User: The target is a helix-turn-helix protein from Leucobacter.

Target sequence: MLLVRQEIGDVLRDFRLQKGRTLRQVAGDASVALGYLSEVERGQKEASSEILAAVADALDTPLSVILGEVSERLAIVEGLSLPMPSRVPDTVPVELVSGYGSELVTR

Starting antibody Fv, numbered sequentially along each chain: VH: EVKLVESGGGLVKPGGSLKLSCAASGFSFSEYRMSWVRQTPEKRLEWVVSIGVAGDTYYLDSVKGRFTVSRDNARNILYLQMTSLRSEDTAMYFCAREGYDEDTDLDAMDVWGAGTSVTVSS VL: DVLMTQTPLSLPVSLGDQASISCRSSQTLLRSSGDNDLDWFLQKPGQSPKLLIYKASNRFSGVPDRFSGSGSGTDFTLKISRVEAEDLGVYYCFQSLQYPRTFGGGTKLEIK

Predicted starting complex, target first:
Amino acid sequence: MLLVRQEIGDVLRDFRLQKGRTLRQVAGDASVALGYLSEVERGQKEASSEILAAVADALDTPLSVILGEVSERLAIVEGLSLPMPSRVPDTVPVELVSGYGSELVTR
Amino acid sequence: EVKLVESGGGLVKPGGSLKLSCAASGFSFSEYRMSWVRQTPEKRLEWVVSIGVAGDTYYLDSVKGRFTVSRDNARNILYLQMTSLRSEDTAMYFCAREGYDEDTDLDAMDVWGAGTSVTVSS
Amino acid sequence: DVLMTQTPLSLPVSLGDQASISCRSSQTLLRSSGDNDLDWFLQKPGQSPKLLIYKASNRFSGVPDRFSGSGSGTDFTLKISRVEAEDLGVYYCFQSLQYPRTFGGGTKLEIK
């Protein structure tokens, strides 16, 4: 339970940073309080399904892509896989980030 | 200037009650997670409780059921209601803001008050 | 609970010396993001604790660059390259990865 909350927060923050967005920009676009989104990213608050969807939309990222990355990080913790380090995100082409495209084929 | 000022400490007998206050100024209080941290006479620091932006609370097990944290966002005041006090609750009680910055990785207790002293003694 | 063990308990130095303080946690503090949820505080005599380092290695605003933090997982170090009189006091490490959040026992930096 606590690990899931932390993994979700870390993934949301990593996607936000990859896109060069501030906490304020994403919170505004998702219509959530700045401090609330900060707590979600830091793993201190478990966001509802509605909030997760709103934040994903504000990040121009399908929720399924976000949850897929969470699943991959949890699999590492559970000893099920050894994927590329998640802390150093690859540069994602804009066309792939904005769509449900080929990046999701791998997960 | 960001500032936290605790009050309400004092001398109380075991089993007694005390309500601490922490007045906040210079920042958007309602947007920050807040904590109480205490320092024992032996200078050991101990996290006691945190309260989130949405009012969710997390307590040290030894105080759970005896201490209640609350916040008044309209007045910018953090409270700690202490009941069933024990000698081991004797400490300096600090109010702390859990800071963050939209532009940096800050995630820590970046602002502390000067503390208020609580002594539980027969 | 995550047990935080600091060494040494007391560190006598001369002004201008380098100082090194160790903090070990009973469980890893490393998140999958690569961040470590380990902070360092300094409490000067008669004052409240003040943040020095957050996430193991980031200096808080206004903290001199003679302070540096390092380490990952369970082993962390705070270094002071040239100790000044205003650096004297008690240093605490702190983990915020798990509840209850816990402090180390403190290291007193004092003049020989």

Reply: Every structure and every effect on binding described here is a computed prediction rather than a measurement.

User: What happens with heavy-chain p.Gly99Ala and p.Asp105Ser plus light-chain p.Gly34Arg?

Reply: Heavy-chain Asp105 forms a salt bridge with the target's Arg13, Gly99 grazes its Arg42, and light-chain Gly34 has no lasting contact. This mutant is predicted to be harmful. Ser105 only brushes Arg13, the other new residues add nothing, and heavy-chain Tyr100 loses its hydrogen bond to the target's Gly35 backbone. Those uncompensated losses may explain it, though no single swap can be blamed.

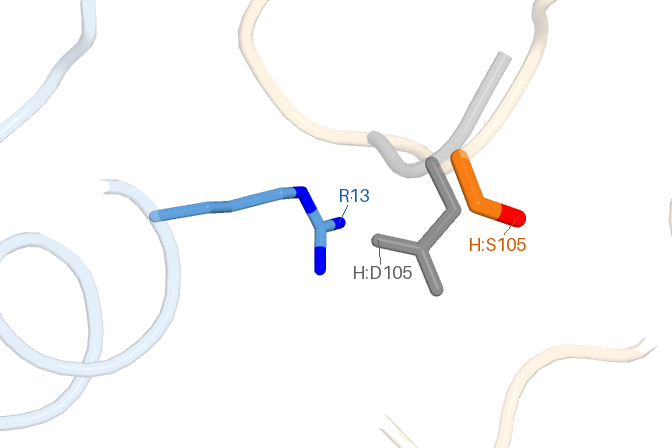
Heavy-chain p.Asp105Ser beside the target's Arg13, with the old side chain gray, the new one orange and target residues blue. Throughout, dashed lines are the polar contacts of just the one model drawn; some don't hold up in repeat predictions, and the text doesn't count them.

User: What about light-chain p.Arg31Gly?

Reply: This CDR-L1 arginine pairs with the target's Asp10, rests against Gln6, and hydrogen-bonds to the backbones of Gln6 and Arg42. The swap is computed to be unfavorable. Glycine keeps only a faint contact with Gln6, and heavy-chain Glu102 also loses the target's Arg24. A long, positive side chain probably matters here because it ties two parts of the target to one loop.

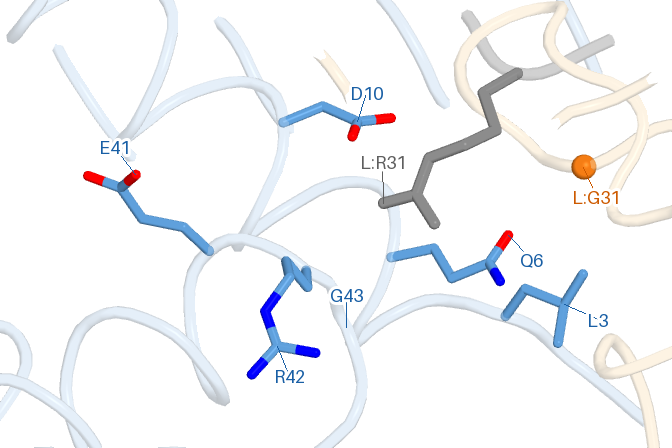
Light-chain p.Arg31Gly with the target's Gln6, Asp10 and Arg42.

User: And next door, light-chain p.Ser32Arg?

Reply: Ser32 hydrogen-bonds to the target's Glu7. Arginine here is predicted to be very harmful. The model cannot place the antibody reliably, so there are no new contacts to interpret. Arginine may simply be too large for the site, despite the acidic partner.

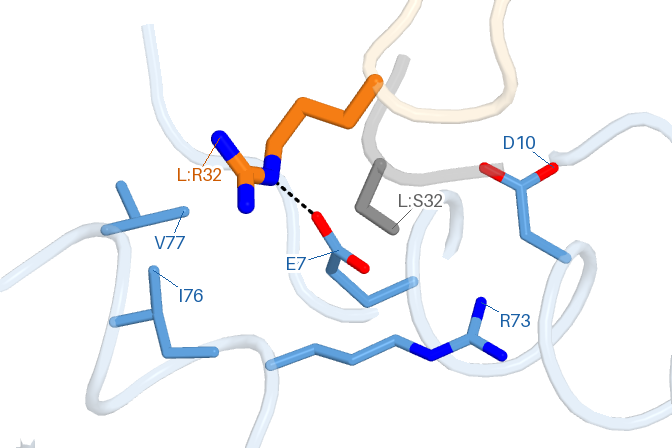
Light-chain p.Ser32Arg with the target's Glu7, Asp10 and Arg73.

User: How does heavy-chain p.Glu102Asp fare?

Reply: Glu102, in CDR-H3, lies against the target's Arg24 and forms a salt bridge with it. Shortening it is predicted to be helpful, and this mutant becomes the running best. Asp102 pairs with the target's Arg16 instead, contacts Thr22 and Leu23, and hydrogen-bonds to the backbones of Leu23 and Arg24. Light-chain Asp35 also gains a salt bridge with the target's Arg13. The shorter acid seems well placed to cap the helix beginning at Leu23, where exposed backbone NH groups welcome a negative charge.

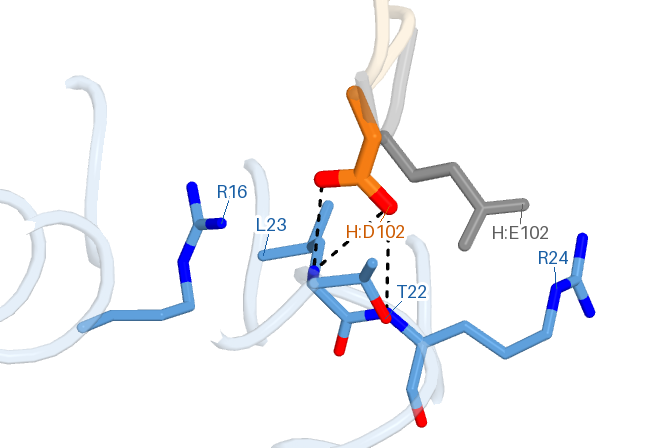
Heavy-chain p.Glu102Asp with the target's Arg16, Thr22, Leu23 and Arg24.

User: Suppose we add heavy-chain p.Asp105Ala with light-chain p.Leu97Met and p.Tyr99Lys?

Reply: Heavy-chain Asp105 still pairs with the target's Arg13. In CDR-L3, Leu97 bonds through its backbone to the target's Gln6, and Tyr99 skims Arg5. The combination is computed to be unfavorable. Met97 keeps the backbone bond, but Ala105 gives up the salt bridge and Lys99 puts a positive charge near Arg5. Heavy-chain Tyr58 also loses its bond to the target's Gln44. Repulsion and lost polar contacts could both contribute.

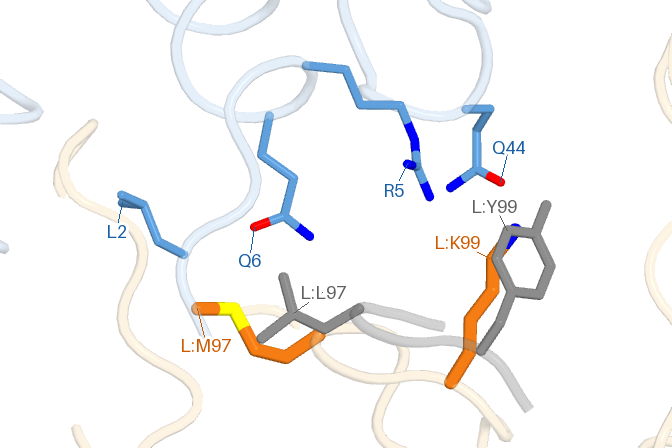
Light-chain p.Leu97Met and p.Tyr99Lys with the target's Arg5, Gln6 and Gln44.

User: What about heavy-chain p.Tyr100Phe, p.Asp105Asn and p.Asp107Gln together?

Reply: Tyr100 sits against the target's Leu23, Leu34, Gly35, Ser38 and Arg42, and bonds to the Gly35 backbone. Asp105 and Asp107 form salt bridges with its Arg13 and Arg42, respectively. The result is computed to be favorable, and all three swaps enter the running best.

Phe100 retains Leu23, Leu34 and Ser38. Asn105 hydrogen-bonds to the target's Ser38 and Glu41, and Gln107 to Ser38 and Gln44. The backbones of heavy-chain Asp103 and Thr104 gain bonds to the target's Arg16 and Arg13. Amides can both donate and accept hydrogen bonds, so this network plausibly outweighs the two lost salt bridges, though the credit belongs to the set.

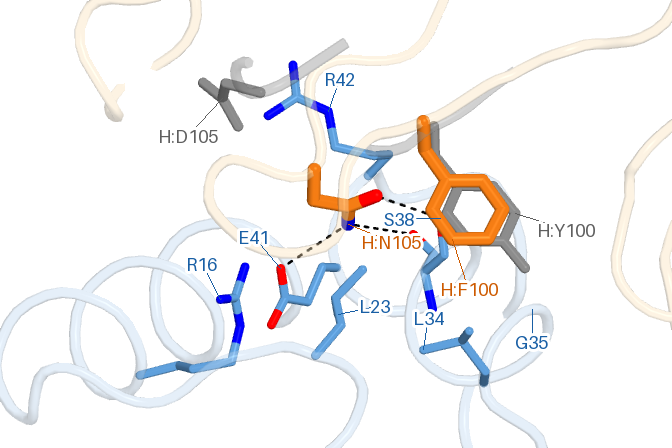
Heavy-chain p.Tyr100Phe and p.Asp105Asn with the target's Leu23, Leu34, Ser38, Glu41 and Arg42.

User: How about heavy-chain p.Asp101Glu with light-chain p.Leu97Lys?

Reply: Asp101 just reaches the target's Leu23, while Leu97 has its backbone bond to Gln6. The prediction for this pair is harmful. Lys97 preserves that bond and Glu101 makes no lasting contact. Heavy-chain Asp102 gains a salt bridge with the target's Arg24, but the backbones of heavy-chain residues 102 to 104 lose their bonds to Leu23, Arg16 and Arg13. CDR-H3 may be seated less well, through either swap.

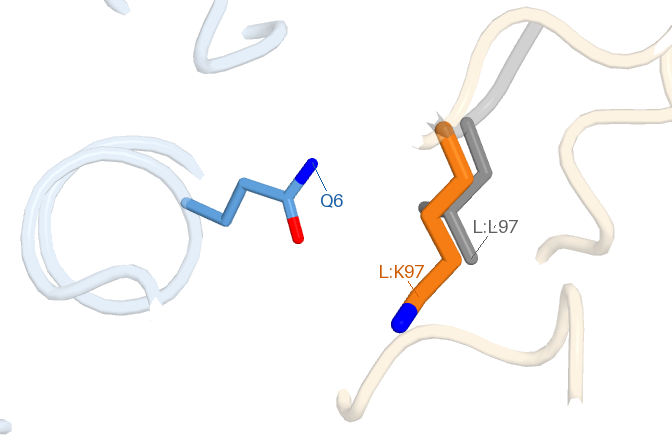
Light-chain p.Leu97Lys beside the target's Gln6.

User: And heavy-chain p.Arg33Met with light-chain p.Ser33Gly?

Reply: Arg33, in CDR-H1, forms a salt bridge with the target's Glu39 and leans on Gln44. Light-chain Ser33 rests on the target's Asp10. Together the swaps are predicted to be helpful, giving a new running best. Met33 lies against Glu39 and Gln44, and Gly33 lightly touches Asp10, Arg13, Asp14 and Arg73. Heavy-chain Asp56 now pairs with the target's Lys45 and no longer crowds the like-charged Glu39. That better charge arrangement may explain the gain, but neither swap is tested alone.

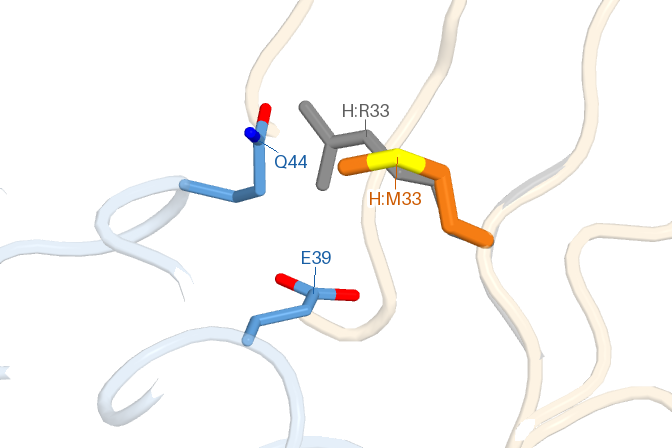
Heavy-chain p.Arg33Met with the target's Glu39 and Gln44.

User: What do heavy-chain p.Ala54Glu and p.Gly55Ser do?

Reply: In CDR-H2, Ala54 grazes the target's Lys45 and Gly55 has no regular partner. This mutant is predicted to be harmless but no better, so the running best stays. Glu54 contacts the target's Tyr36 and forms a salt bridge with Lys45, while Ser55 adds nothing. Heavy-chain Asp56 is again close to the target's Glu39, which may cancel the benefit.

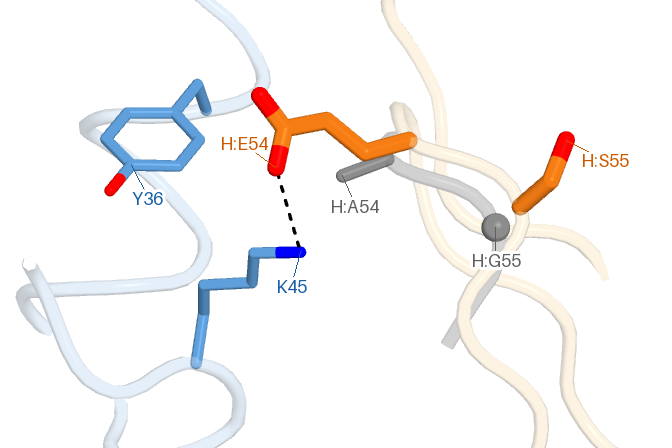
Heavy-chain p.Ala54Glu and p.Gly55Ser with the target's Tyr36 and Lys45.

User: And those two swaps plus heavy-chain p.Glu98Leu?

Reply: Glu98, like Gly55, has no persistent target contact, and Ala54 only brushes Lys45. The computed effect is again neutral. Glu54 makes the same contacts and Leu98 makes none, which probably explains why adding it matters so little.

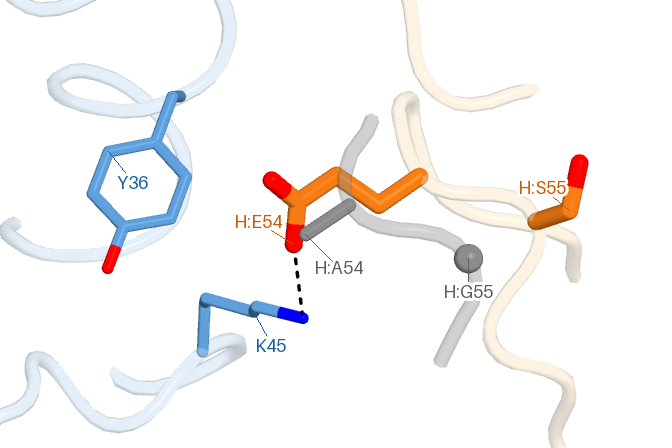
Heavy-chain p.Ala54Glu and p.Gly55Ser in this mutant, with the target's Tyr36 and Lys45.

User: What about heavy-chain p.Gly52Glu with p.Phe100Tyr?

Reply: Gly52 lightly touches the target's Glu39, and Phe100 lies against Leu23, Leu34 and Ser38. This pair is computed to be strongly unfavorable. Tyr100 keeps those contacts. Glu52 gains a salt bridge with the target's Lys45 but presses against Glu39, and heavy-chain Met33 loses the target's Gln44. Forcing two acids together is a likely cause, although the tyrosine may contribute.

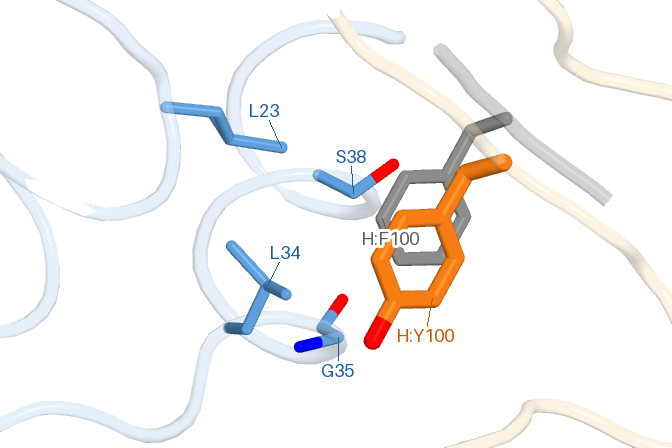
Heavy-chain p.Phe100Tyr with the target's Leu23, Leu34, Gly35 and Ser38.

User: How does heavy-chain p.Ala54Glu do alone?

Reply: Ala54 has only its slight contact with the target's Lys45. On its own, the swap is predicted to be harmless, with no gain. Glu54 reaches the target's Tyr36 and pairs with Lys45, but heavy-chain Asp56 loses its snug fit against that lysine and approaches Glu39. The two binder acids may be competing for one partner.

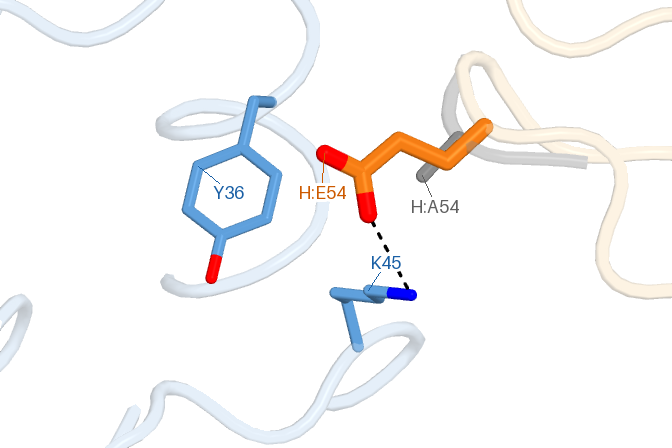
Heavy-chain p.Ala54Glu with the target's Tyr36 and Lys45.

User: What about heavy-chain p.Phe100Tyr with p.Asp102Gly?

Reply: Phe100 covers the target's Leu23, Leu34 and Ser38, while Asp102 contacts Thr22 and bonds to the backbones of Leu23 and Arg24. The mutant is predicted to be severely harmful. Tyr100 bonds to the target's Gly35 but leaves Leu23. Gly102 keeps only a backbone-to-backbone bond with Leu23, and heavy-chain Asp103 and Thr104 lose their bonds to the target's arginines. Losing the helix cap probably loosens the loop, though the tyrosine's share is unresolved.

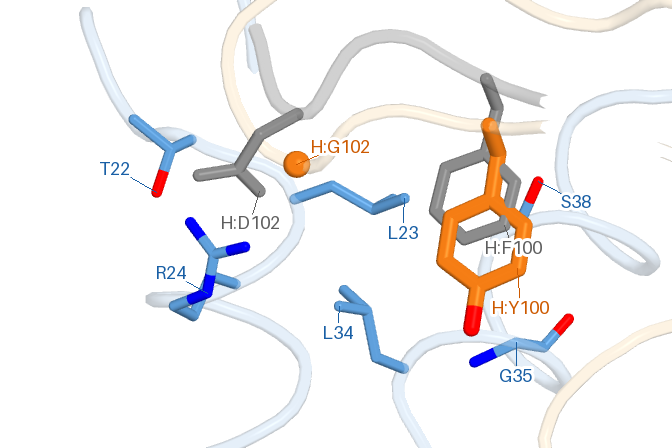
Heavy-chain p.Phe100Tyr and p.Asp102Gly with the target's Thr22, Leu23, Arg24, Leu34 and Gly35.

User: And heavy-chain p.Asp102Phe with light-chain p.Ser32Thr?

Reply: Asp102 caps the target's helix at Leu23 and Arg24, and Ser32 now hydrogen-bonds to its Glu7, Asp10 and Arg73. These swaps are computed to be highly unfavorable. Phe102 keeps the backbone-to-backbone bond and reaches the target's Leu34, but a ring cannot supply the capping bonds. Thr32 holds only Glu7. Either loss could be responsible.

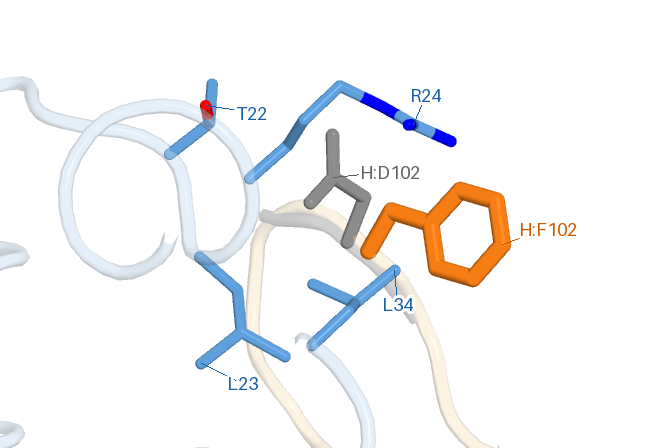
Heavy-chain p.Asp102Phe with the target's Thr22, Leu23, Arg24 and Leu34.

User: Which design comes out best overall?

Reply: It carries heavy-chain p.Arg33Met, p.Tyr100Phe, p.Glu102Asp, p.Asp105Asn and p.Asp107Gln, plus light-chain p.Ser33Gly. It is predicted to be far better than the start, with a confidently modelled interface.

Its sequence is: VH: EVKLVESGGGLVKPGGSLKLSCAASGFSFSEYMMSWVRQTPEKRLEWVVSIGVAGDTYYLDSVKGRFTVSRDNARNILYLQMTSLRSEDTAMYFCAREGFDDDTNLQAMDVWGAGTSVTVSS VL: DVLMTQTPLSLPVSLGDQASISCRSSQTLLRSGGDNDLDWFLQKPGQSPKLLIYKASNRFSGVPDRFSGSGSGTDFTLKISRVEAEDLGVYYCFQSLQYPRTFGGGTKLEIK

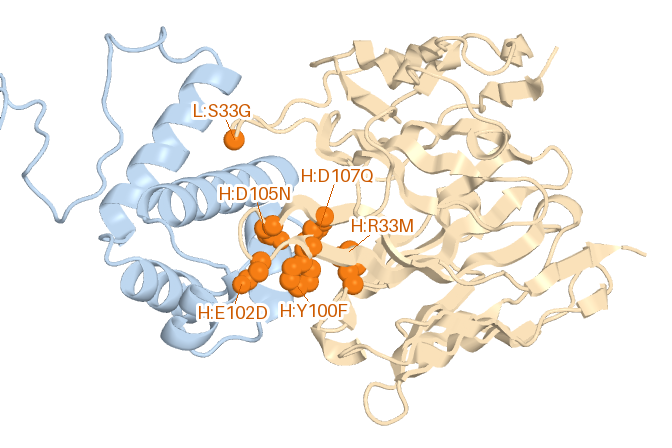
The whole final complex, with the target pale blue, the binder pale orange and side chains that differ from the start as orange spheres.

User: So what does this target want from a binder?

Reply: In the heavy chain, the predictions favor a short acid at 102, the best-isolated gain, to cap the target's helix at Leu23 and Arg24. As a set, they favor phenylalanine at 100 against the target's leucines and amides at 105 and 107 around its Ser38. Methionine at 33 suits the target's Glu39 and Gln44, alongside light-chain Gly33, and heavy-chain Asp56 appears sufficient for its Lys45.

In the light chain, they favor arginine at 31 for the target's Asp10 and small, polar serine at 32 for its Glu7, Asp10 and Arg73.

They argue against bulk at light-chain 32 and, less directly, against like charges near the target's Glu39 or Arg5 and swaps that disturb CDR-H3's backbone bonds. An extra salt bridge does not by itself bring a predicted gain, and well-placed hydrogen bonds and packing seem to count for more here.